Designing a minibinder against an Asgard glycosyltransferase

A lone tryptophan stands among the phenylalanines and leucines of a mostly helical site on our target, a glycosyltransferase from the Asgard group.

The target sequence: MNQTSGNYSDLTIIIPTLNEEKTISLLLSKIEVSIPYCNVIVSDDGSNDNTKKLVEGFEGKNSICFLDRKHERIHGLTISVLDAIMECSTSFFLVMDGDLQHPTESIPQFYEELKQGYDLVAGNRVQVIGKWPLHRKFMSYVARFLGNLSLFIRRKNSVKDIMTGLFASRSDIWKHTIEKKKTDFIQEGYKVLFDFLKLYKEKLKVSHVNYVFGTRNFGESKINNKVIWMFFKSLF

The starting binder, 73 residues in three helices: QDEEEREEMKEIVAFVVKYLVEVLGLTPDEAKQVKRLMRKIEDKFKDEDNEEEVEKEFDELEELLERIVRRKR

In silico complex, binder last:
Amino acid sequence: MNQTSGNYSDLTIIIPTLNEEKTISLLLSKIEVSIPYCNVIVSDDGSNDNTKKLVEGFEGKNSICFLDRKHERIHGLTISVLDAIMECSTSFFLVMDGDLQHPTESIPQFYEELKQGYDLVAGNRVQVIGKWPLHRKFMSYVARFLGNLSLFIRRKNSVKDIMTGLFASRSDIWKHTIEKKKTDFIQEGYKVLFDFLKLYKEKLKVSHVNYVFGTRNFGESKINNKVIWMFFKSLF
Amino acid sequence: QDEEEREEMKEIVAFVVKYLVEVLGLTPDEAKQVKRLMRKIEDKFKDEDNEEEVEKEFDELEELLERIVRRKR
Repeated sequence: MNQTSGNYSDLTIIIPTLNEEKTISLLLSKIEVSIPYCNVIVSDDGSNDNTKKLVEGFEGKNSICFLDRKHERIHGLTISVLDAIMECSTSFFLVMDGDLQHPTESIPQFYEELKQGYDLVAGNRVQVIGKWPLHRKFMSYVARFLGNLSLFIRRKNSVKDIMTGLFASRSDIWKHTIEKKKTDFIQEGYKVLFDFLKLYKEKLKVSHVNYVFGTRNFGESKINNKVIWMFFKSLF
Repeated sequence: QDEEEREEMKEIVAFVVKYLVEVLGLTPDEAKQVKRLMRKIEDKFKDEDNEEEVEKEFDELEELLERIVRRKR
């Protein structure tokens, strides 16, 4: 019985980070267990803790690059991901958060879908371990609904969860879009996938991978009218 | 605590309705319909384990808004 080769050399895992010293080493280890011999880019937006030291000192089977964005002019989750995609030399990439909330054991499923010819594989959060405040859960449903409505109005491709931070895609279509339309992304924002879908003009073969989101305690909600308004404006 | 969360959900509903009126150019009757559906979703959402019902109500709202978008094109 042969193991699946575990040849993931055409996949790059992109991890945007900011002050993830408590989680990054364990995350890199978990990725190596699930996806040995792949490429990893940690796109760091100017950590002032031990994140850089831990990444650069990590030893393992995966090729790990620390992309240091500390001195860049623009900071944000979206631009951190975009810059990492432009540094990607593999046919495929996957984006995931650096805080251990995304299950690394789901990564092979994303890769298998890409190898089957899907252009974009979006994570679909089907459960969050623990209890969410009611208004936070409600806002999540509303955000997904409005995002898909926005894409429908624009006659664009859609996904089940446009807010997902866990997705995989072909590098070439993203690189081309970034080269042509980088300033049309909300670079200081966080809705990377939604921005791409809004800008991309061709039909995509889209698939989904369901996953369970890790536990996080939410503090009190301080949602005010300005925050709500800015959030909805960013969707349209 | 529960009342604070309810008030925040009401504020979200109010902003969504106002925003849809502005973006889609809803008539007063359409705005009433959207508001009614959004409040129905809010009520179903407060109940435990109503995921299927909440999704059904969002589908109904989506169908309404899609018809409005198509009519205005």

All structures and mutation effects here come from computational prediction, not measurement. Each round mutates the binder, building on the running best, which changes only when a variant improves on it.

1. What happens if we change glutamate 8 to aspartate and arginine 70 to tyrosine? The predicted effect is negative. The shorter Asp8 loses a hydrogen bond to the target's His135 and hardly reaches it, while Tyr70 keeps arginine's contact with the target's Phe152. Lost reach is a plausible cause.

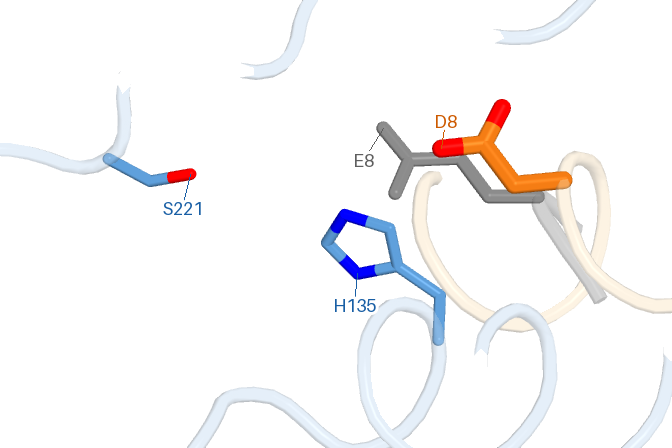
Glutamate 8 (gray) to aspartate (orange), with the target's His135 and Ser221 in blue. In every panel, a dashed line is a polar contact in that particular model; a bond that most other predictions lack is treated as absent in the text.

2. How about methionine 9 to isoleucine, glutamate 42 to methionine and phenylalanine 58 to glutamine? Together their predicted effect is negative. Ile9 keeps its partners and Met42 meets the target's Phe138. But where Phe58 covers the target's Tyr141, Val142 and Phe145, polar glutamine retains only Tyr141, which may outweigh the gains.

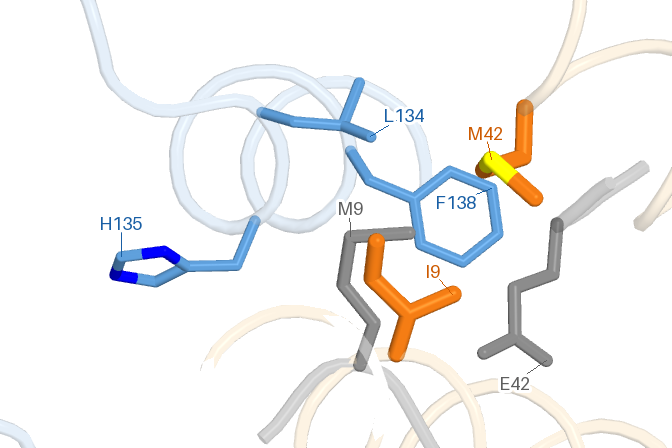
Methionine 9 to isoleucine and glutamate 42 to methionine, with target Leu134, His135 and Phe138.

3. What follows from glutamate 11 to aspartate, isoleucine 12 to threonine and valine 16 to proline? The predicted effect is strongly negative, and the binder cannot be placed reliably. Ile12 ordinarily lies against the target's Phe138, Met139 and Phe232, and Val16 against its Leu146. Threonine may be too polar there, and proline probably disrupts the first helix.

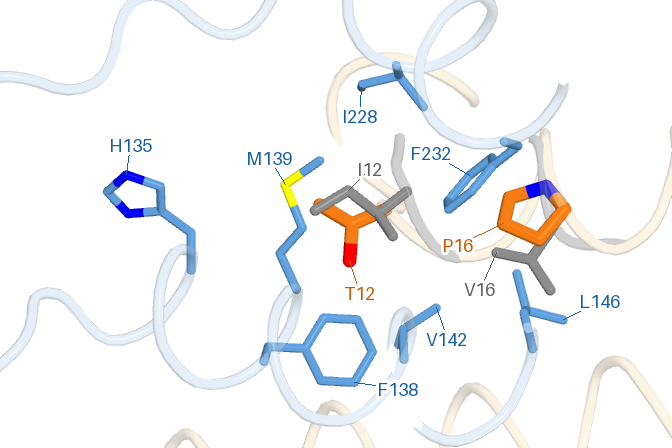
Isoleucine 12 to threonine and valine 16 to proline, overlaid on the earlier pose near target Phe138, Leu146 and Phe232.

4. And valine 16 to leucine with leucine 61 to lysine? The prediction is strongly negative, with no dependable binding geometry. Leu61 normally meets the target's Phe145, so burying a charge is a likely problem, though the larger Leu16 could contribute.

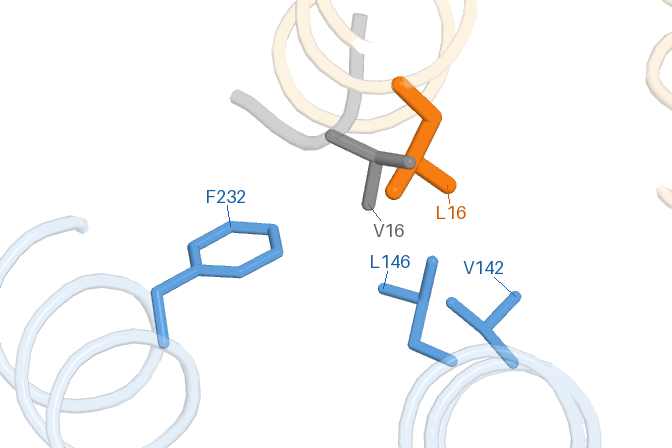
Valine 16 to leucine, with target Val142, Leu146 and Phe232.

5. What do you expect from glutamate 5 to aspartate and glutamate 51 to lysine? The predicted effect is neutral, so neither is kept. Asp5 takes over from Glu8 in hydrogen bonding to the target's His135, and position 51 still only grazes the surface. Gains and losses seem to cancel.

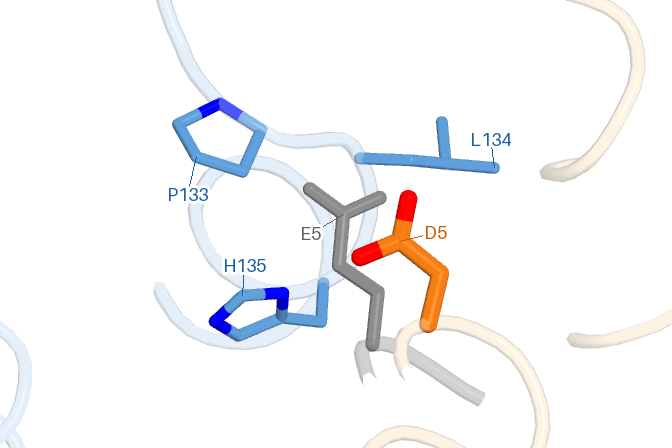
Glutamate 5 to aspartate, beside target Pro133, Leu134 and His135.

6. Where do glutamate 22 to methionine and phenylalanine 58 to isoleucine lead? To a strongly negative predicted effect and an uncertain placement. Glu22 has no steady partner to lose, so suspicion falls on removing the ring that lies against the target's Tyr141 and Phe145.

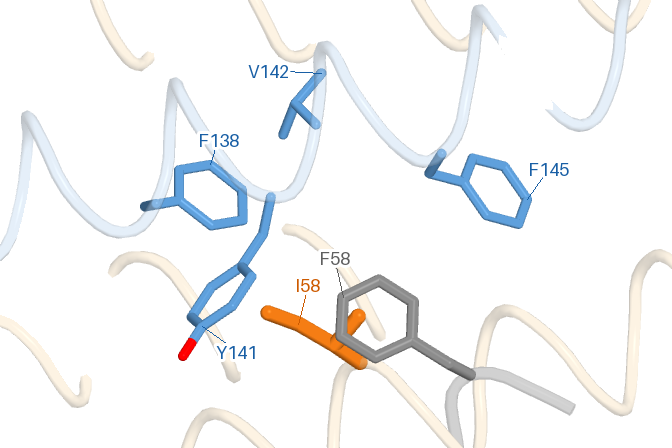
Phenylalanine 58 to isoleucine, with target Tyr141, Val142 and Phe145.

7. What if we combine phenylalanine 15 to histidine, phenylalanine 45 to lysine and glutamate 66 to phenylalanine? The predicted effect is strongly negative, leaving no trustworthy complex. Phe15 ordinarily touches the target's Trp229 and Phe232, and Phe45 its Leu134, Lys137, Phe138 and Tyr141. Lysine seems ill suited to that largely greasy patch, which already carries a positive charge.

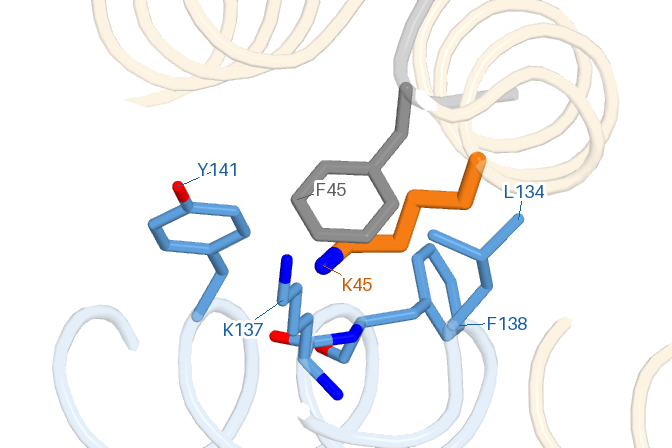
Phenylalanine 45 to lysine, among target Leu134, Lys137, Phe138 and Tyr141.

8. How do isoleucine 12 to threonine, phenylalanine 45 to tyrosine and leucine 65 to tyrosine fare? Their predicted effect is strongly negative, and the new contacts are unresolved. Each adds a hydroxyl to a hydrophobic contact, including Leu65's with the target's Phe145 and Leu149. Polarity or crowding could be responsible.

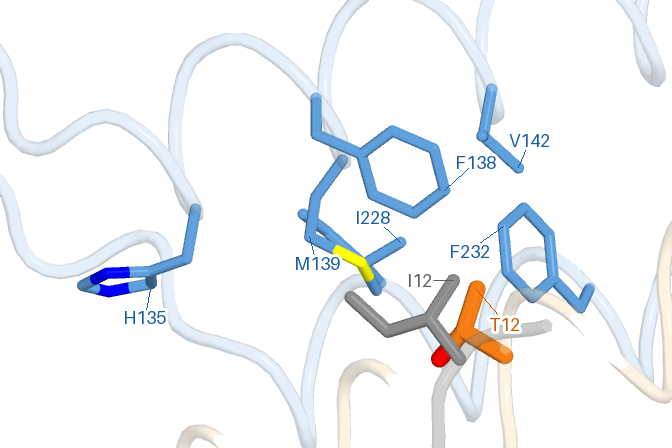
Isoleucine 12 to threonine, with target Phe138, Met139 and Phe232.

9. What about methionine 9 to leucine, phenylalanine 15 to glutamine and glutamate 66 to glutamine? The predicted effect is positive, and all three enter the running best. Gln15 gives up the target's Phe232 but hydrogen bonds to its Trp229. Leu9 retains only the target's Phe138, and Gln66 stays on its Phe152. The new bond, or removing a charge beside a ring, may compensate for the reduced packing.

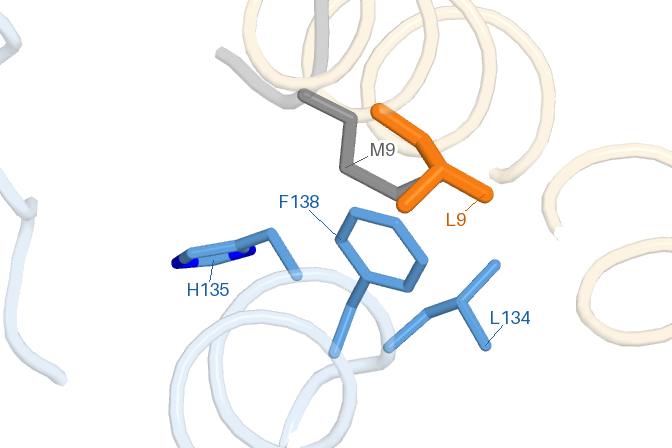
Methionine 9 to leucine, beside target Leu134, His135 and Phe138.

10. What comes of glutamate 62 to tryptophan and arginine 70 to glutamate? A positive predicted effect, and both are carried forward. Glu62 touches only the target's Phe145, whereas tryptophan also spans Asn148, Leu149 and Phe152. Position 70 keeps the same partner, so the broad ring is the likelier contributor.

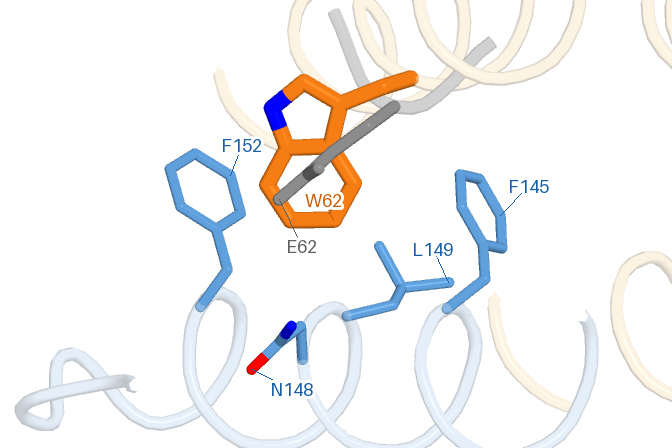
Glutamate 62 to tryptophan, with target Phe145, Asn148, Leu149 and Phe152.

11. And glutamine 1 to tryptophan with phenylalanine 58 to valine? The predicted effect is strongly negative, with the binder's position left in doubt. Gln1 has no steady target contact, while Phe58 lies on the target's Tyr141 and Phe145. Valine, like isoleucine, lacks the ring and branches near the backbone, which may suit this helix even less than glutamine does.

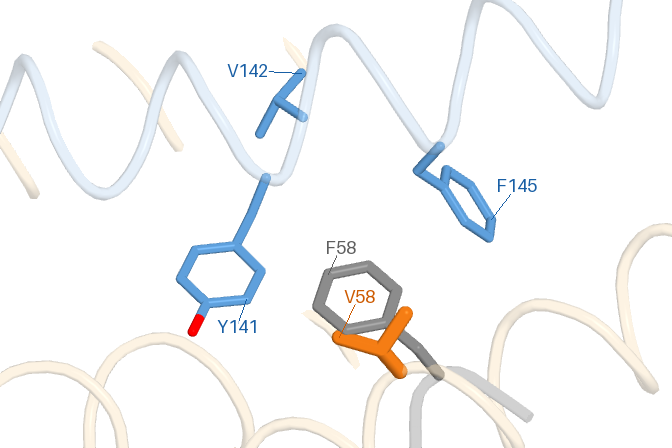
Phenylalanine 58 to valine, near target Tyr141, Val142 and Phe145.

12. How does the design respond to isoleucine 12 to methionine and leucine 20 to arginine? The prediction is strongly negative, and no reliable arrangement emerges. Leu20 normally meets the target's Leu146, probably a poor neighbour for a charge. Methionine may also fit less well than isoleucine against the target's Phe138 and Met139.

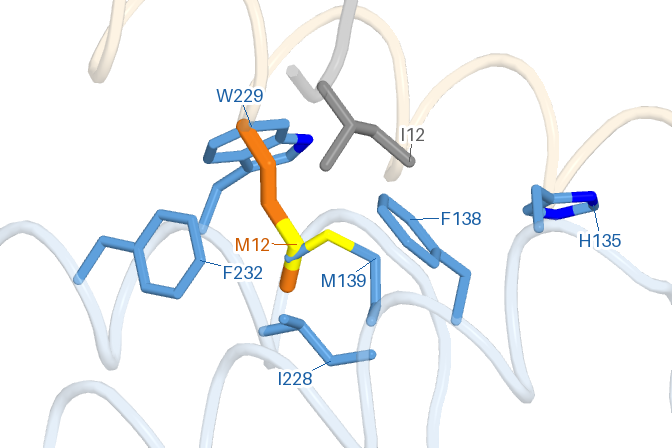
Isoleucine 12 to methionine, overlaid on the earlier pose near target His135, Phe138 and Met139.

13. What would valine 16 to serine and arginine 73 to tyrosine do? Their predicted effect is negative. Serine only brushes the target's Val142 and Phe232, where valine packs. Tyr73 loses arginine's hydrogen bonds to the target backbone at Phe152 and Ile153. Removing a like charge near the target's Arg155 apparently cannot repay these losses.

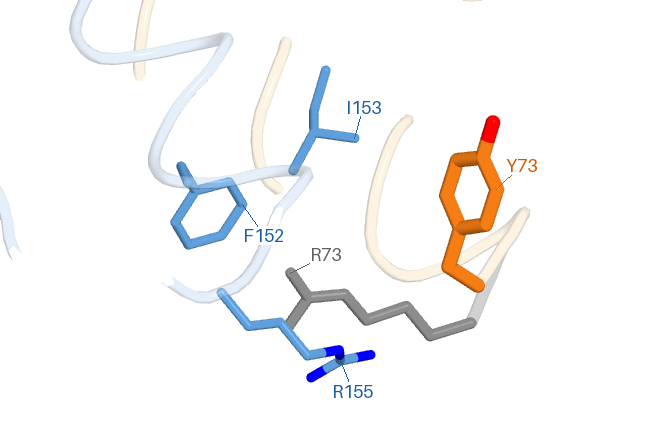
Arginine 73 to tyrosine, with target Phe152, Ile153 and Arg155.

14. What is your guess for isoleucine 12 to leucine, glutamine 66 to aspartate and glutamate 70 to asparagine? The predicted effect is strongly negative. Positions 12 and 66 keep their partners, Asn70 leaves the target's Phe152, and packing shifts elsewhere. These contacts do not explain so large a drop.

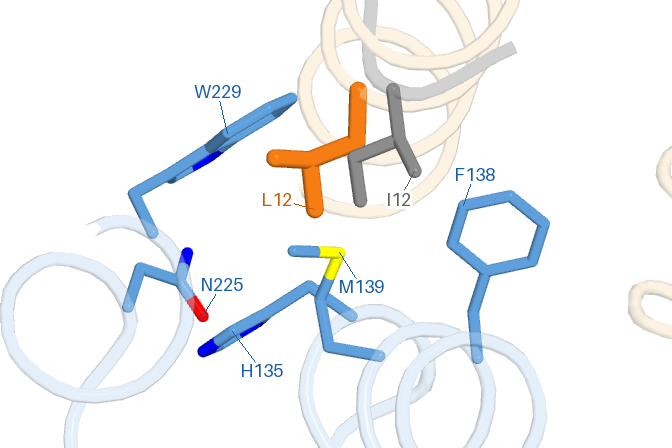
Isoleucine 12 to leucine, beside target His135, Phe138 and Met139.

15. How about tyrosine 19 to tryptophan with leucine 24 to alanine? Here the predicted effect is negative. Trp19 keeps the target's Leu146 and trades its Phe236 for Trp229 and Phe232. Ala24 no longer reaches the target's Ile153, and packing around its His135 thins, so lost coverage may be the cost.

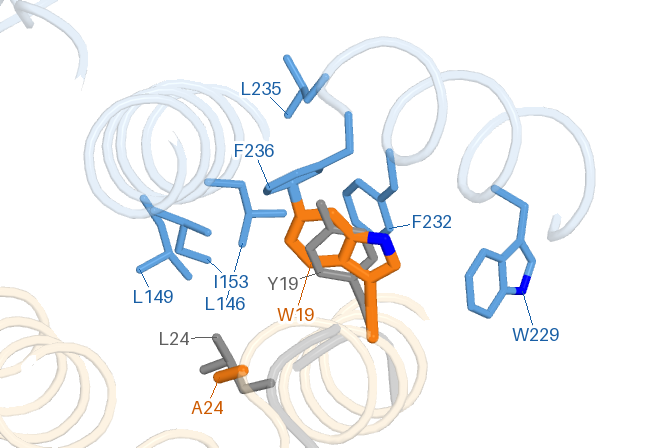
Tyrosine 19 to tryptophan and leucine 24 to alanine, with target Leu146, Ile153, Trp229 and Phe236.

16. And tyrosine 19 to leucine with valine 54 to isoleucine? The predicted effect is positive, giving a new running best. Leu19 keeps the target's Leu146 and Phe236 while adding Trp229, Phe232 and Lys233. Ile54 stays on the target's Tyr141, and the binder's Glu11 gains a hydrogen bond to the target's Asn225. Leucine plausibly nestles better between the target's helices, though neither mutation is tested alone.

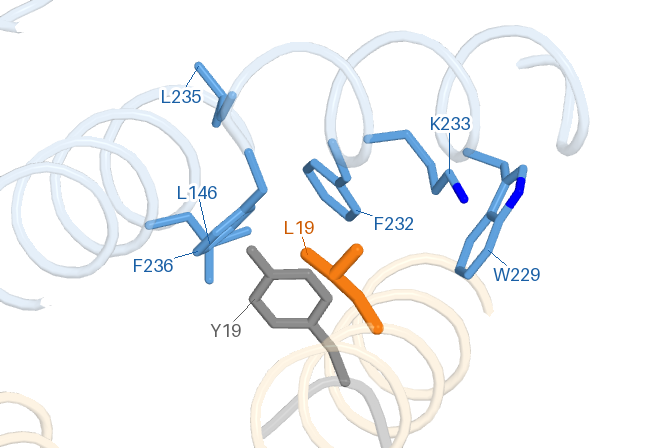
Tyrosine 19 to leucine, among target Leu146, Trp229, Phe232, Lys233 and Phe236.

17. What happens with glutamate 8 to arginine and glutamine 66 to arginine? The predicted effect is neutral, and the running best stands. Arg8 still touches the target's His135, but the hydrogen bonding passes to the binder's Glu5, perhaps offsetting the loss. Arg66 remains on the target's Phe152.

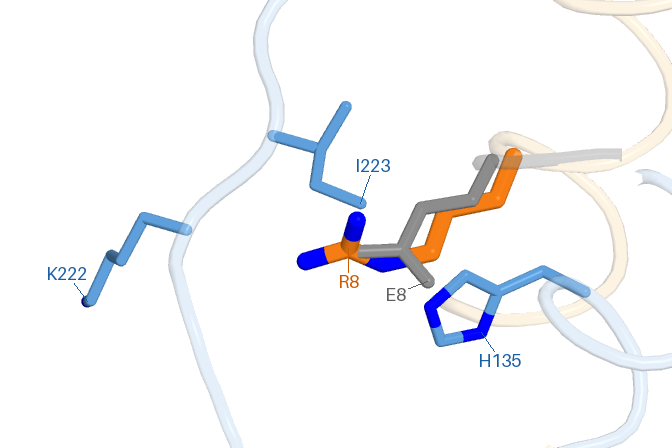
Glutamate 8 to arginine, with target His135, Lys222 and Ile223.

The overall best comes from round 16 and is predicted to be far better than the start. It carries the mutations of rounds 9, 10 and 16, giving Leu9, Gln15, Leu19, Ile54, Trp62, Gln66 and Glu70.

Its sequence: QDEEEREELKEIVAQVVKLLVEVLGLTPDEAKQVKRLMRKIEDKFKDEDNEEEIEKEFDELWELLQRIVERKR

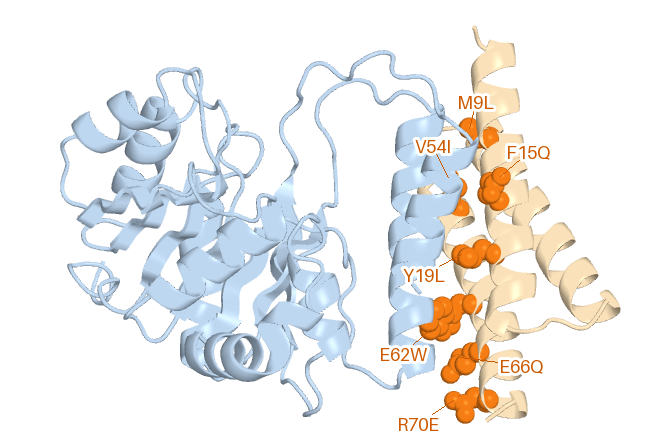
The final complex, with the target pale blue, the binder pale orange and the mutated side chains as orange spheres.

So what does this target want? The predictions favor broad hydrophobic coverage. On the binder's first helix, aliphatic Leu9, Ile12, Val16, Leu19 and Leu24 cover the target's Phe138, Leu146, Ile153 and Phe232. On the other helices, the rings of Phe45, Phe58 and Trp62, backed by Leu61 and Leu65, follow the target's aromatic ridge through Tyr141, Phe145 and Phe152.

Around that core, they favor polar binder residues: Gln15 beside the target's Trp229, Glu8 and Glu11 hydrogen bonding to its His135 and Asn225, and Arg73 reaching its backbone. They disfavor charges or hydroxyls in the core, proline in the first helix, replacing Ile12, Phe45 or Phe58, and trimming Leu24. Because every round changes several residues, each lesson about a single position remains an inference.